Nanobody designs against ZapA

The target is the cell division protein ZapA from Cytophagales, possibly a single domain of it.

Target sequence: MESFDAPVVFDLNGEQIRFMVPESNERYFREAKEILNDRLAALRTEYSAFASSQTLVSVLAVEALVDALMVNERYQKLKVEVNSRLESIQTKFDN

Starting nanobody, numbered sequentially along the chain: QVQLQESGGGLVQAGGSLRLSCAASGNISSIYSIGWYRQAPGKEREFVAAIVGKFFLLYADSVKGRFTISRDNAKNTVYLQMNSLKPEDTAVYYCASTAKGYWGQGTQVTVSS

A model of the two together, with the target as the first chain:
């Protein structure tokens, strides 16, 4: 499949941010835009007396990055476990 | 639609401790934050504490240092550990996601002097 860059524009926290992304990735940017805007709107409604919009956006960024790091670690551990089980199966057939 | 159910309230003497639980069910993926609110008789409902995502915690000044909020995502449950309770903590405590309009039924906490 050929992949061409397409523009994706985020309206987030009162700013427009323009990305050029491969078409194969456009869905993820569109979903992230929707999730981030929904979360920020809710957080502003609930907690603006206790945290600035800048703080709330920073929280969203940190939580998302931490989640990505944790998911990647779980993926690497799963890869190791799957490879170990495949090696065990191959050993049984070699005997 | 999300259902929130509080538990763990009761009667305790000043200086004591209670732990409240908020069990969430239904379409819980639509909720990013859950907070605790309280309402004493004749007073307006006030914010107590919230957990945003998994790790960001907010507290009202009146409870900071005494109350701790936490979340068990595997059980879809949010906890409020209340230590060093004072008579002025007496209220009905609600867990809520107020921007989404979800509220629990409330649990009574009474702190005797």
């Amino acid at each position: 499949m050929e992949s061409f860059d397409a523009p994706v524009v985020f309206d987030l926290n009162g700013e427009q941010i323009r990305f050029m992304v491969p078409e194969s990735n456009e869905r993820y940017f569109r979903e992230a835009k929707e999730i981030l805007n929904d979360r920020l709107a809710a957080l502003r409604t609930e907690y603006s007396a206790f945290a600035s919009s800048q703080t709330l956006v920073s929280v969203l960024a940190v939580e998302a990055l931490v989640d990505a790091l944790m998911v990647n670690e779980r993926y690497q551990k799963l890869k190791v476990e799957v490879n170990s089980r495949l090696e065990s199966i191959q050993t049984k057939f070699d005997n | 639609q999300v259902q929130l159910q509080e538990s763990g309230g009761g009667l305790v003497q000043a200086g004591g401790s209670l732990r409240l639980s908020c069990a969430a069910s239904g379409n819980i993926s639509s909720i990013y934050s859950i907070g605790w609110y309280r309402q004493a008789p004749g007073k307006e409902r006030e914010f107590v504490a919230a957990i945003v995502g998994k790790f960001f915690l907010l507290y009202a000044d009146s409870v900071k240092g005494r109350f701790t909020i936490s979340r068990d995502n595997a059980k879809n449950t949010v906890y409020l550990q209340m230590n060093s309770l004072k008579p002025e903590d007496t209220a009905v405590y609600y867990c809520a996601s107020t921007a989404k309009g979800y509220w629990g039924q409330g649990t009574q906490v009474t702190v005797s002097s």

All structures and outcomes here are computed from a model of the interface, and none is measured.

What does V52I, in the nanobody's CDR2, do to the starting sequence?

Prediction: Affinity rises. Like valine, isoleucine rests against the target's L43 and Y47, and its extra carbon probably fills this hydrophobic patch more fully. The nanobody's T98 also gains contact with the target's E46. This design becomes the parent sequence.

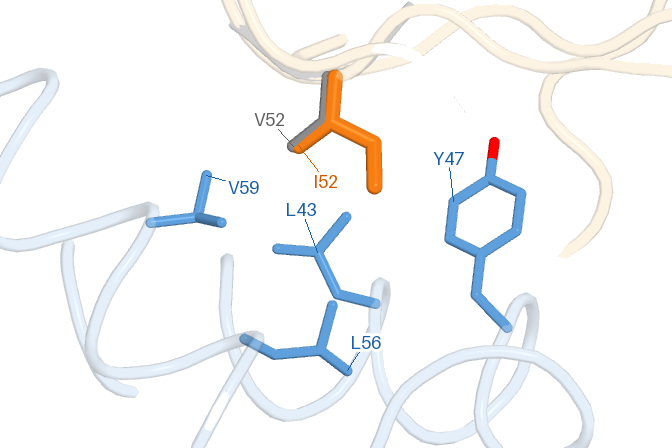
V52I beside the target's L43, Y47, L56 and V59, with the old side chain gray, the new one orange and target residues blue. Here and below, any dashes link polar atoms that lie close in one sampled model; the text goes by what most predictions agree on, which may be fewer bonds.

How does the design with A99L in CDR3 fare?

Prediction: Affinity is lower. Alanine touches the target's A42 and T45 and hydrogen bonds to E46 through its backbone, whereas leucine keeps only A42. The neighboring K100 also loses its salt bridge to the target's D38, suggesting that the added bulk displaces the loop. A99 stays.

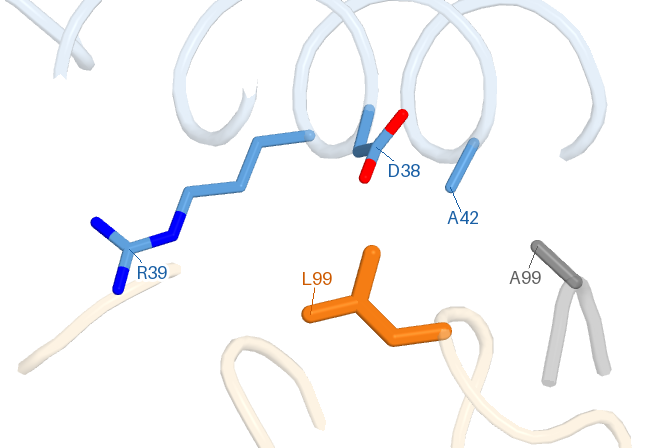
A99L near the target's D38, R39 and A42, with the old binder laid onto the new pose.

What happens with K54I/F56Y in CDR2?

Prediction: Affinity falls. Both positions keep their backbone hydrogen bonds to the target's E63, and tyrosine meets its V59 as phenylalanine did. Isoleucine, being uncharged, gives up lysine's salt bridge to the target's D67. That is a plausible cause, though the edits are not tested separately. Neither is kept.

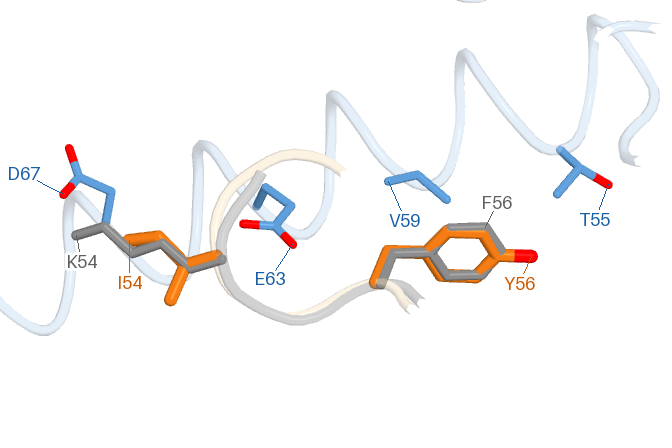
K54I/F56Y with the target's T55, V59, E63 and D67.

What comes of Y32D/G53S, spanning CDR1 and CDR2?

Prediction: Affinity falls sharply. Tyrosine lies across the target's R39, L43 and L60; aspartate forms a salt bridge with R39 but reaches neither leucine. Serine hydrogen bonds to the target's E63, which glycine only grazed, yet the nanobody's K54, F55 and F56 all lose their backbone bonds to that glutamate. The new polar contacts seem a poor trade, and the parent sequence stands.

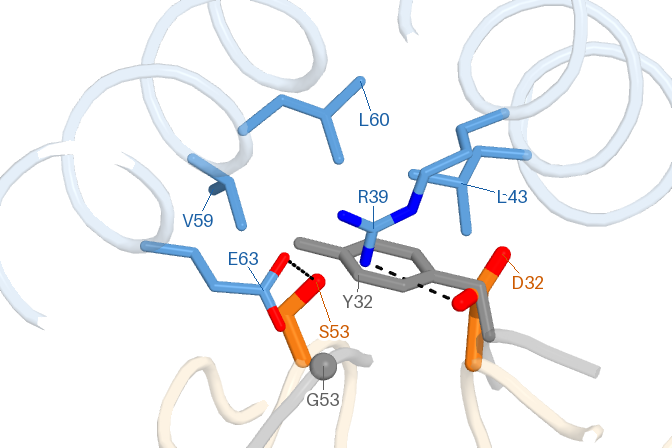
Y32D/G53S among the target's R39, L43, V59, L60 and E63.

How does F56L/A96S, in CDR2 and CDR3, compare with the parent sequence?

Prediction: Affinity is much lower, and the model cannot place the nanobody with confidence. In the parent sequence, F56 touches the target's V59 and bonds to E63 through its backbone, while A96 only skims the target's E46. Losing the aromatic ring may matter, but there are no reliable new contacts to explain the result. Both edits are dropped.

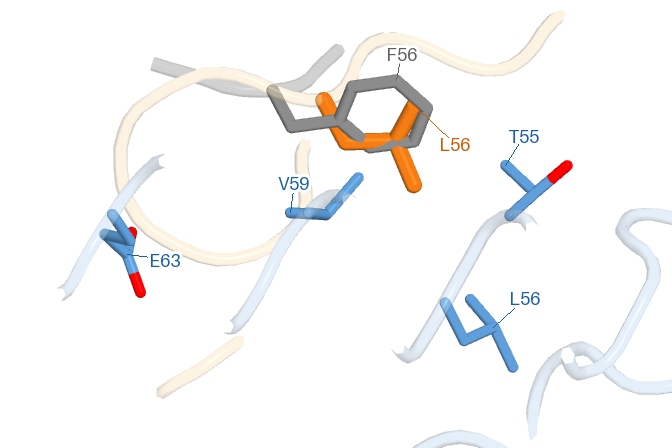
F56L near the target's T55, L56, V59 and E63.

What does A99Y do in CDR3?

Prediction: Affinity falls. Tyrosine repeats the pattern of leucine, holding on to the target's A42 while losing T45 and the backbone bond to E46. Again the nanobody's K100 parts from the target's D38. With aliphatic and aromatic replacements behaving alike, size is the likely problem, and alanine remains.

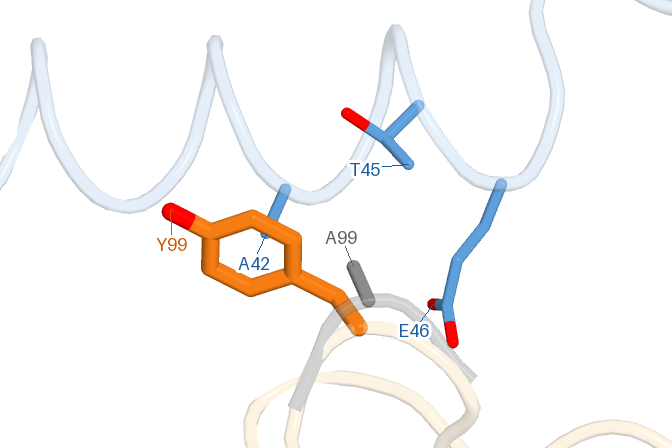
A99Y beside the target's A42, T45 and E46.

What is the effect of S97N/T98R in CDR3?

Prediction: Affinity is higher. Position 97 makes only glancing contact with the target's E46, before and after. Arginine at 98 keeps threonine's backbone bond and packing with E46, and replaces its side-chain bond with hydrogen bonds to the target's backbone at T45 and E46. These may secure the loop against the helix, although neither edit is tested alone. The pair joins V52I in the parent sequence.

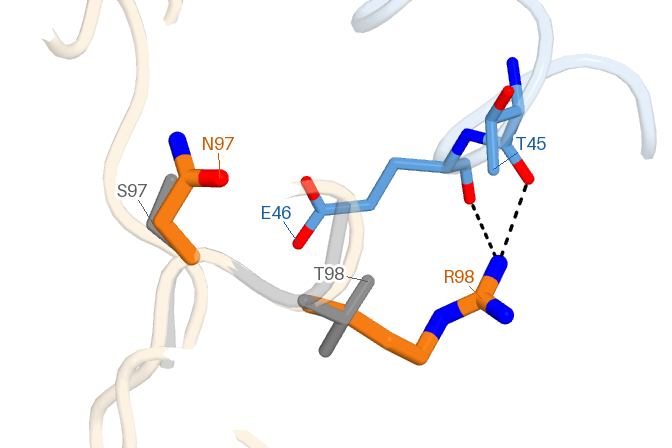
S97N/T98R next to the target's T45 and E46.

What follows from R98L at that same CDR3 site?

Prediction: Affinity drops steeply. Leucine still lies against the target's E46 and bonds to it through the main chain, but its side chain cannot hydrogen bond to the backbone of T45 and E46. The nanobody's A99 also loses touch with T45. A bulky nonpolar group appears ill suited to this polar spot, so R98 is retained.

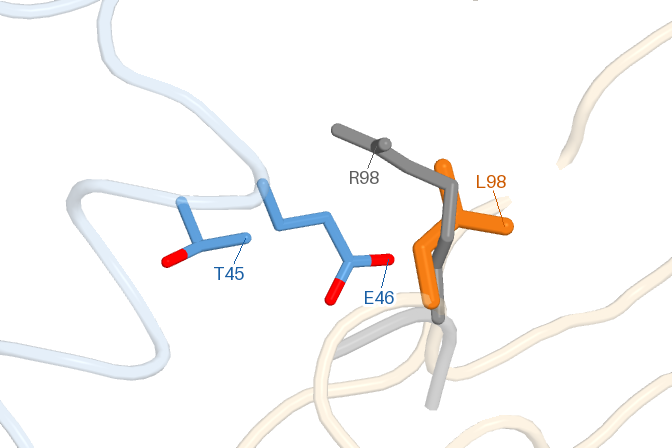
R98L with the target's T45 and E46.

How does A50K/I52R in CDR2 turn out?

Prediction: Affinity is far lower, with no dependable binding pose. In the parent sequence, both nanobody residues touch the target's Y47, and I52 also meets L43. Long, charged side chains would probably be costly to bury on this hydrophobic surface, though the share of each is unknown. Neither is carried forward.

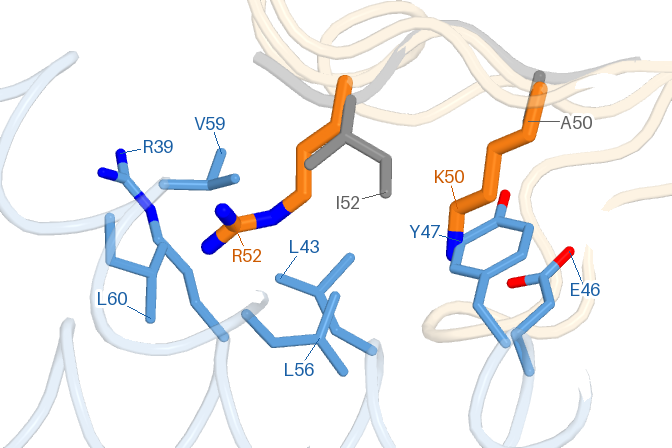
A50K/I52R laid onto the earlier design's pose, near the target's R39, L43, E46, Y47, L56, V59 and L60.

What about S33V/I52Y, across CDR1 and CDR2?

Prediction: Affinity falls a long way, and the pose shifts. Valine gives up serine's hydrogen bond and packing with the target's Y47, touching A42 and E46 instead. The tyrosine at 52 extends beyond the target's L43 and Y47 to R39, V59 and E63. The nanobody's Y32 gains hydrogen bonds but leaves the target's L43 and L60, and its framework F47 leaves Y47. The new contacts apparently cannot replace the original fit, and the design is set aside.

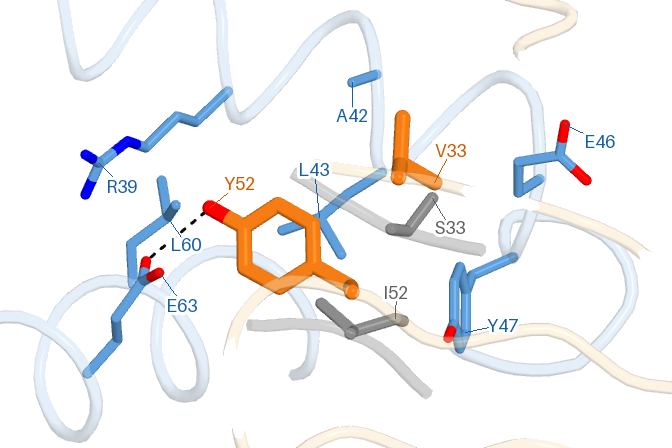
S33V/I52Y amid the target's R39, A42, L43, E46, Y47, L60 and E63.

What does S33F/K100H, in CDR1 and CDR3, bring?

Prediction: A large fall in affinity. Phenylalanine touches the target's A42, L43, E46 and Y47 but cannot make serine's hydrogen bond to Y47. Histidine loses lysine's salt bridge to the target's D38 and only brushes A42. The nanobody's R98 also loses its bonds to the target's backbone. Either edit could be responsible, and neither is kept.

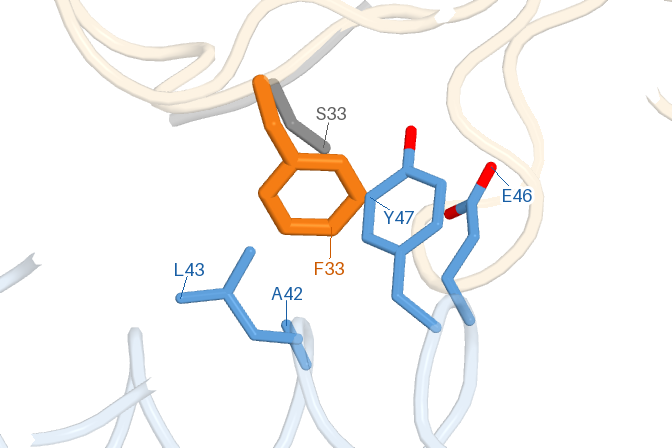
S33F against the target's A42, L43, E46 and Y47.

How does Y32P in CDR1 fare?

Prediction: Affinity is much lower. Proline touches the target's A42 and L43 but loses tyrosine's contacts with R39 and L60, and the nanobody's F56 no longer bonds to the target's E63. Proline's short reach, and perhaps its constraint on the backbone, may unseat the neighboring loop. Y32 stays.

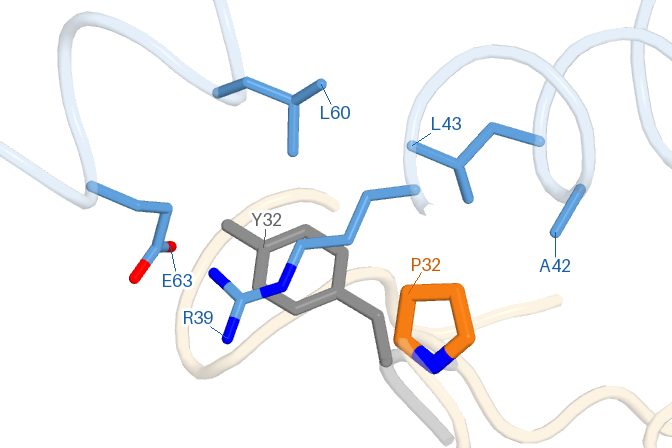
Y32P near the target's R39, A42, L43, L60 and E63.

What happens when CDR2 and CDR3 take K54R/R98G?

Prediction: Affinity is essentially unchanged. Arginine at 54 preserves the backbone bond to the target's E63 and the salt bridge to D67, and adds contact with M70. Glycine at 98 keeps only its backbone bond to the target's E46. A gain at one site may offset a loss at the other, or glycine may simply be tolerated where leucine is not. The parent sequence remains as it is.

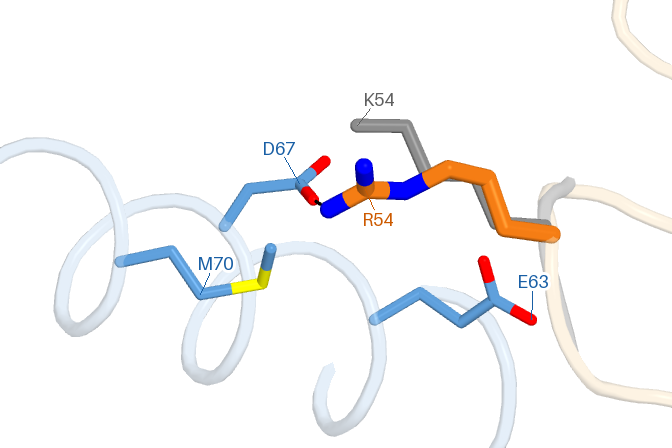
K54R with the target's E63, D67 and M70.

What does Y32I do in CDR1?

Prediction: Affinity falls. Isoleucine retains the target's R39 and L43 but not L60, and the nanobody's F56 again loses its backbone bond to the target's E63. The drop is smaller than with proline, perhaps because more of tyrosine's packing survives. The edit is not kept.

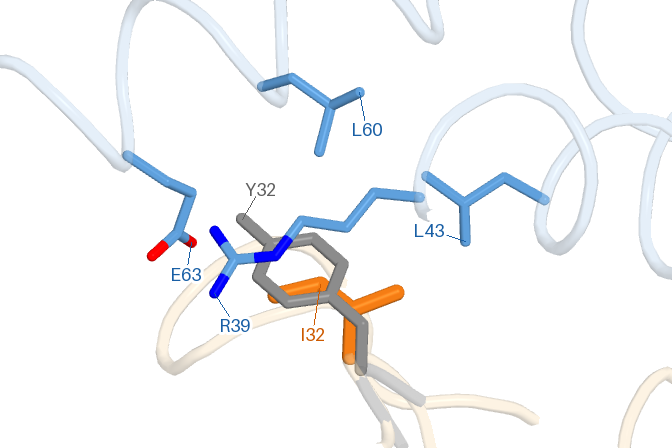
Y32I beside the target's R39, L43, L60 and E63.

What is the result of G35R in CDR1?

Prediction: Affinity is far lower. Glycine hardly reaches the target's Y47, while arginine forms a salt bridge with E46 in a shifted pose. The nanobody's S33 loses its hold on the target's Y47, and Y32 exchanges the target's L60 for A42 and E63. There is probably too little room for arginine in the original arrangement, and the edit is dropped.

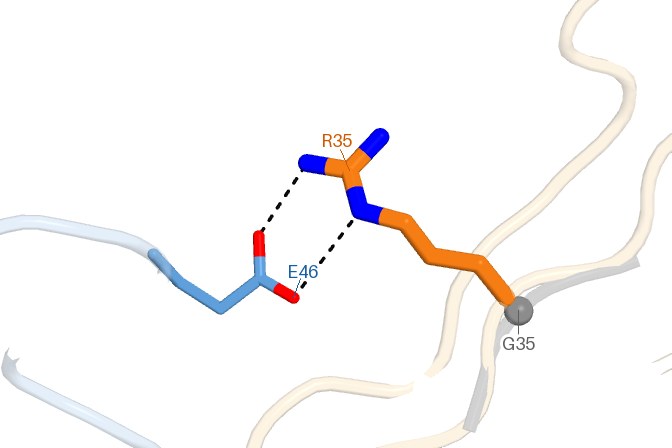
G35R and the target's E46, with the old binder laid onto the new pose.

How does Y32E in CDR1 compare?

Prediction: Affinity falls heavily. Of tyrosine's partners on the target, glutamate keeps only L43, and it forms no salt bridge with R39. The nanobody's F56 loses its bond to the target's E63, and R98 its bond to the backbone of E46. As with aspartate, a charge seems no substitute for the broad ring, so tyrosine remains.

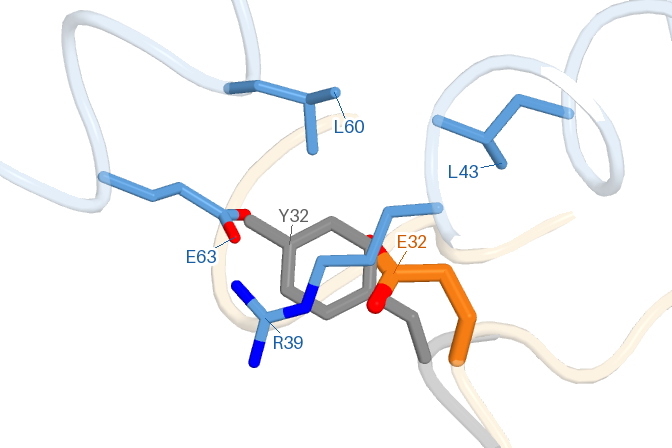
Y32E among the target's R39, L43, L60 and E63.

What comes of G35A/F55Y, in CDR1 and CDR2?

Prediction: Affinity rises. Alanine settles against the target's Y47, which glycine scarcely touched. Tyrosine at 55 keeps phenylalanine's backbone bond to the target's E63 and its packing with E63 and V66. The added methyl at 35 may fill a small gap, but a contribution from the new hydroxyl at 55 cannot be excluded. Both edits enter the parent sequence.

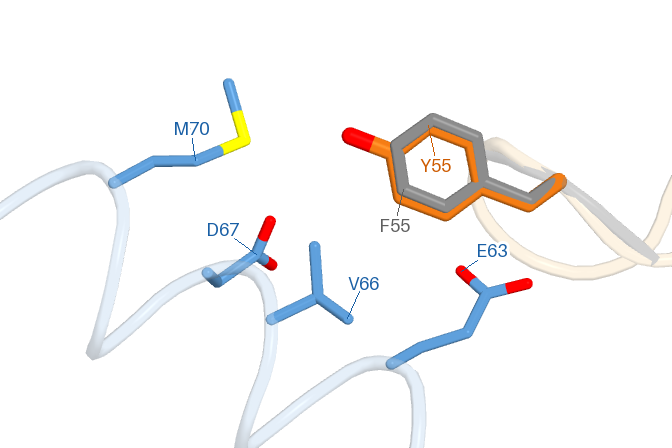
F55Y near the target's E63, V66, D67 and M70.

What does I52T do in CDR2?

Prediction: Affinity is much lower, and the model finds no trustworthy pose. The nanobody's isoleucine had rested on the target's L43 and Y47. Threonine is close in shape to the original valine, so its polar hydroxyl is the likely liability on this patch. I52 stays.

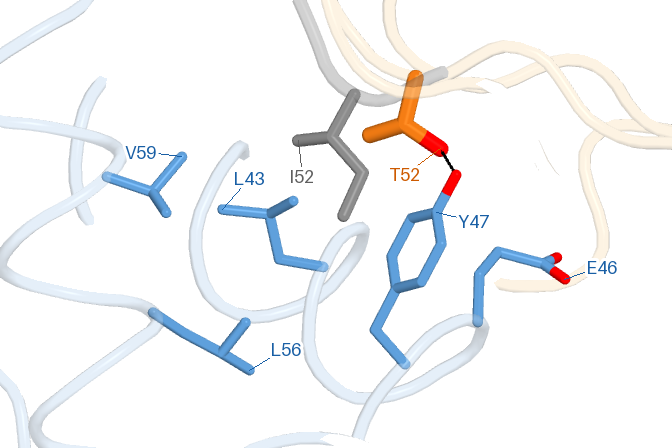
I52T with the target's L43, E46, Y47, L56 and V59.

The best design overall carries G35A/V52I/F55Y/S97N/T98R. Its predicted affinity is far higher than that of the starting nanobody, and its interface is modelled with confidence.

Final sequence: QVQLQESGGGLVQAGGSLRLSCAASGNISSIYSIAWYRQAPGKEREFVAAIIGKYFLLYADSVKGRFTISRDNAKNTVYLQMNSLKPEDTAVYYCANRAKGYWGQGTQVTVSS

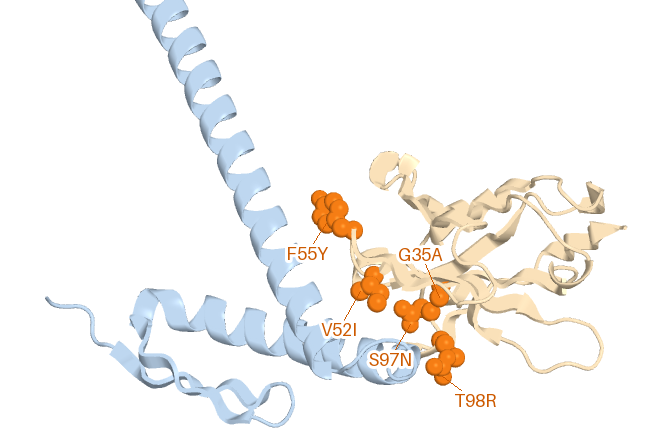
The final complex, with the target pale blue, the binder pale orange and the side chains that differ from the start as orange spheres.

So what does ZapA want from a binder? The predictions favor close, mostly nonpolar packing around the target's L43 and Y47. On the nanobody, this means isoleucine at 52, small residues at 35 and 50, and a serine at 33 that hydrogen bonds to Y47, supported by framework F47 and by L58. Tyrosine at 32 spans the target's R39, L43 and L60, and every replacement tried loses both L60 and the bond from the nanobody's F56 to the target's E63.

Around that core, the favored designs bond to the target's E63 through the backbone of nanobody residues 54 to 56, with aromatic rings at 55 and 56. Positive side chains at 54 and 100 pair with the target's D67 and D38. The target's E46 is held by the nanobody's Y37, R98 and a compact A99, though arginine at 98 may not be indispensable.

The predictions disfavor polar or oversized residues at nanobody position 52, bulk at 35 or 99, leucine at 98, and new salt bridges gained at the expense of the central packing.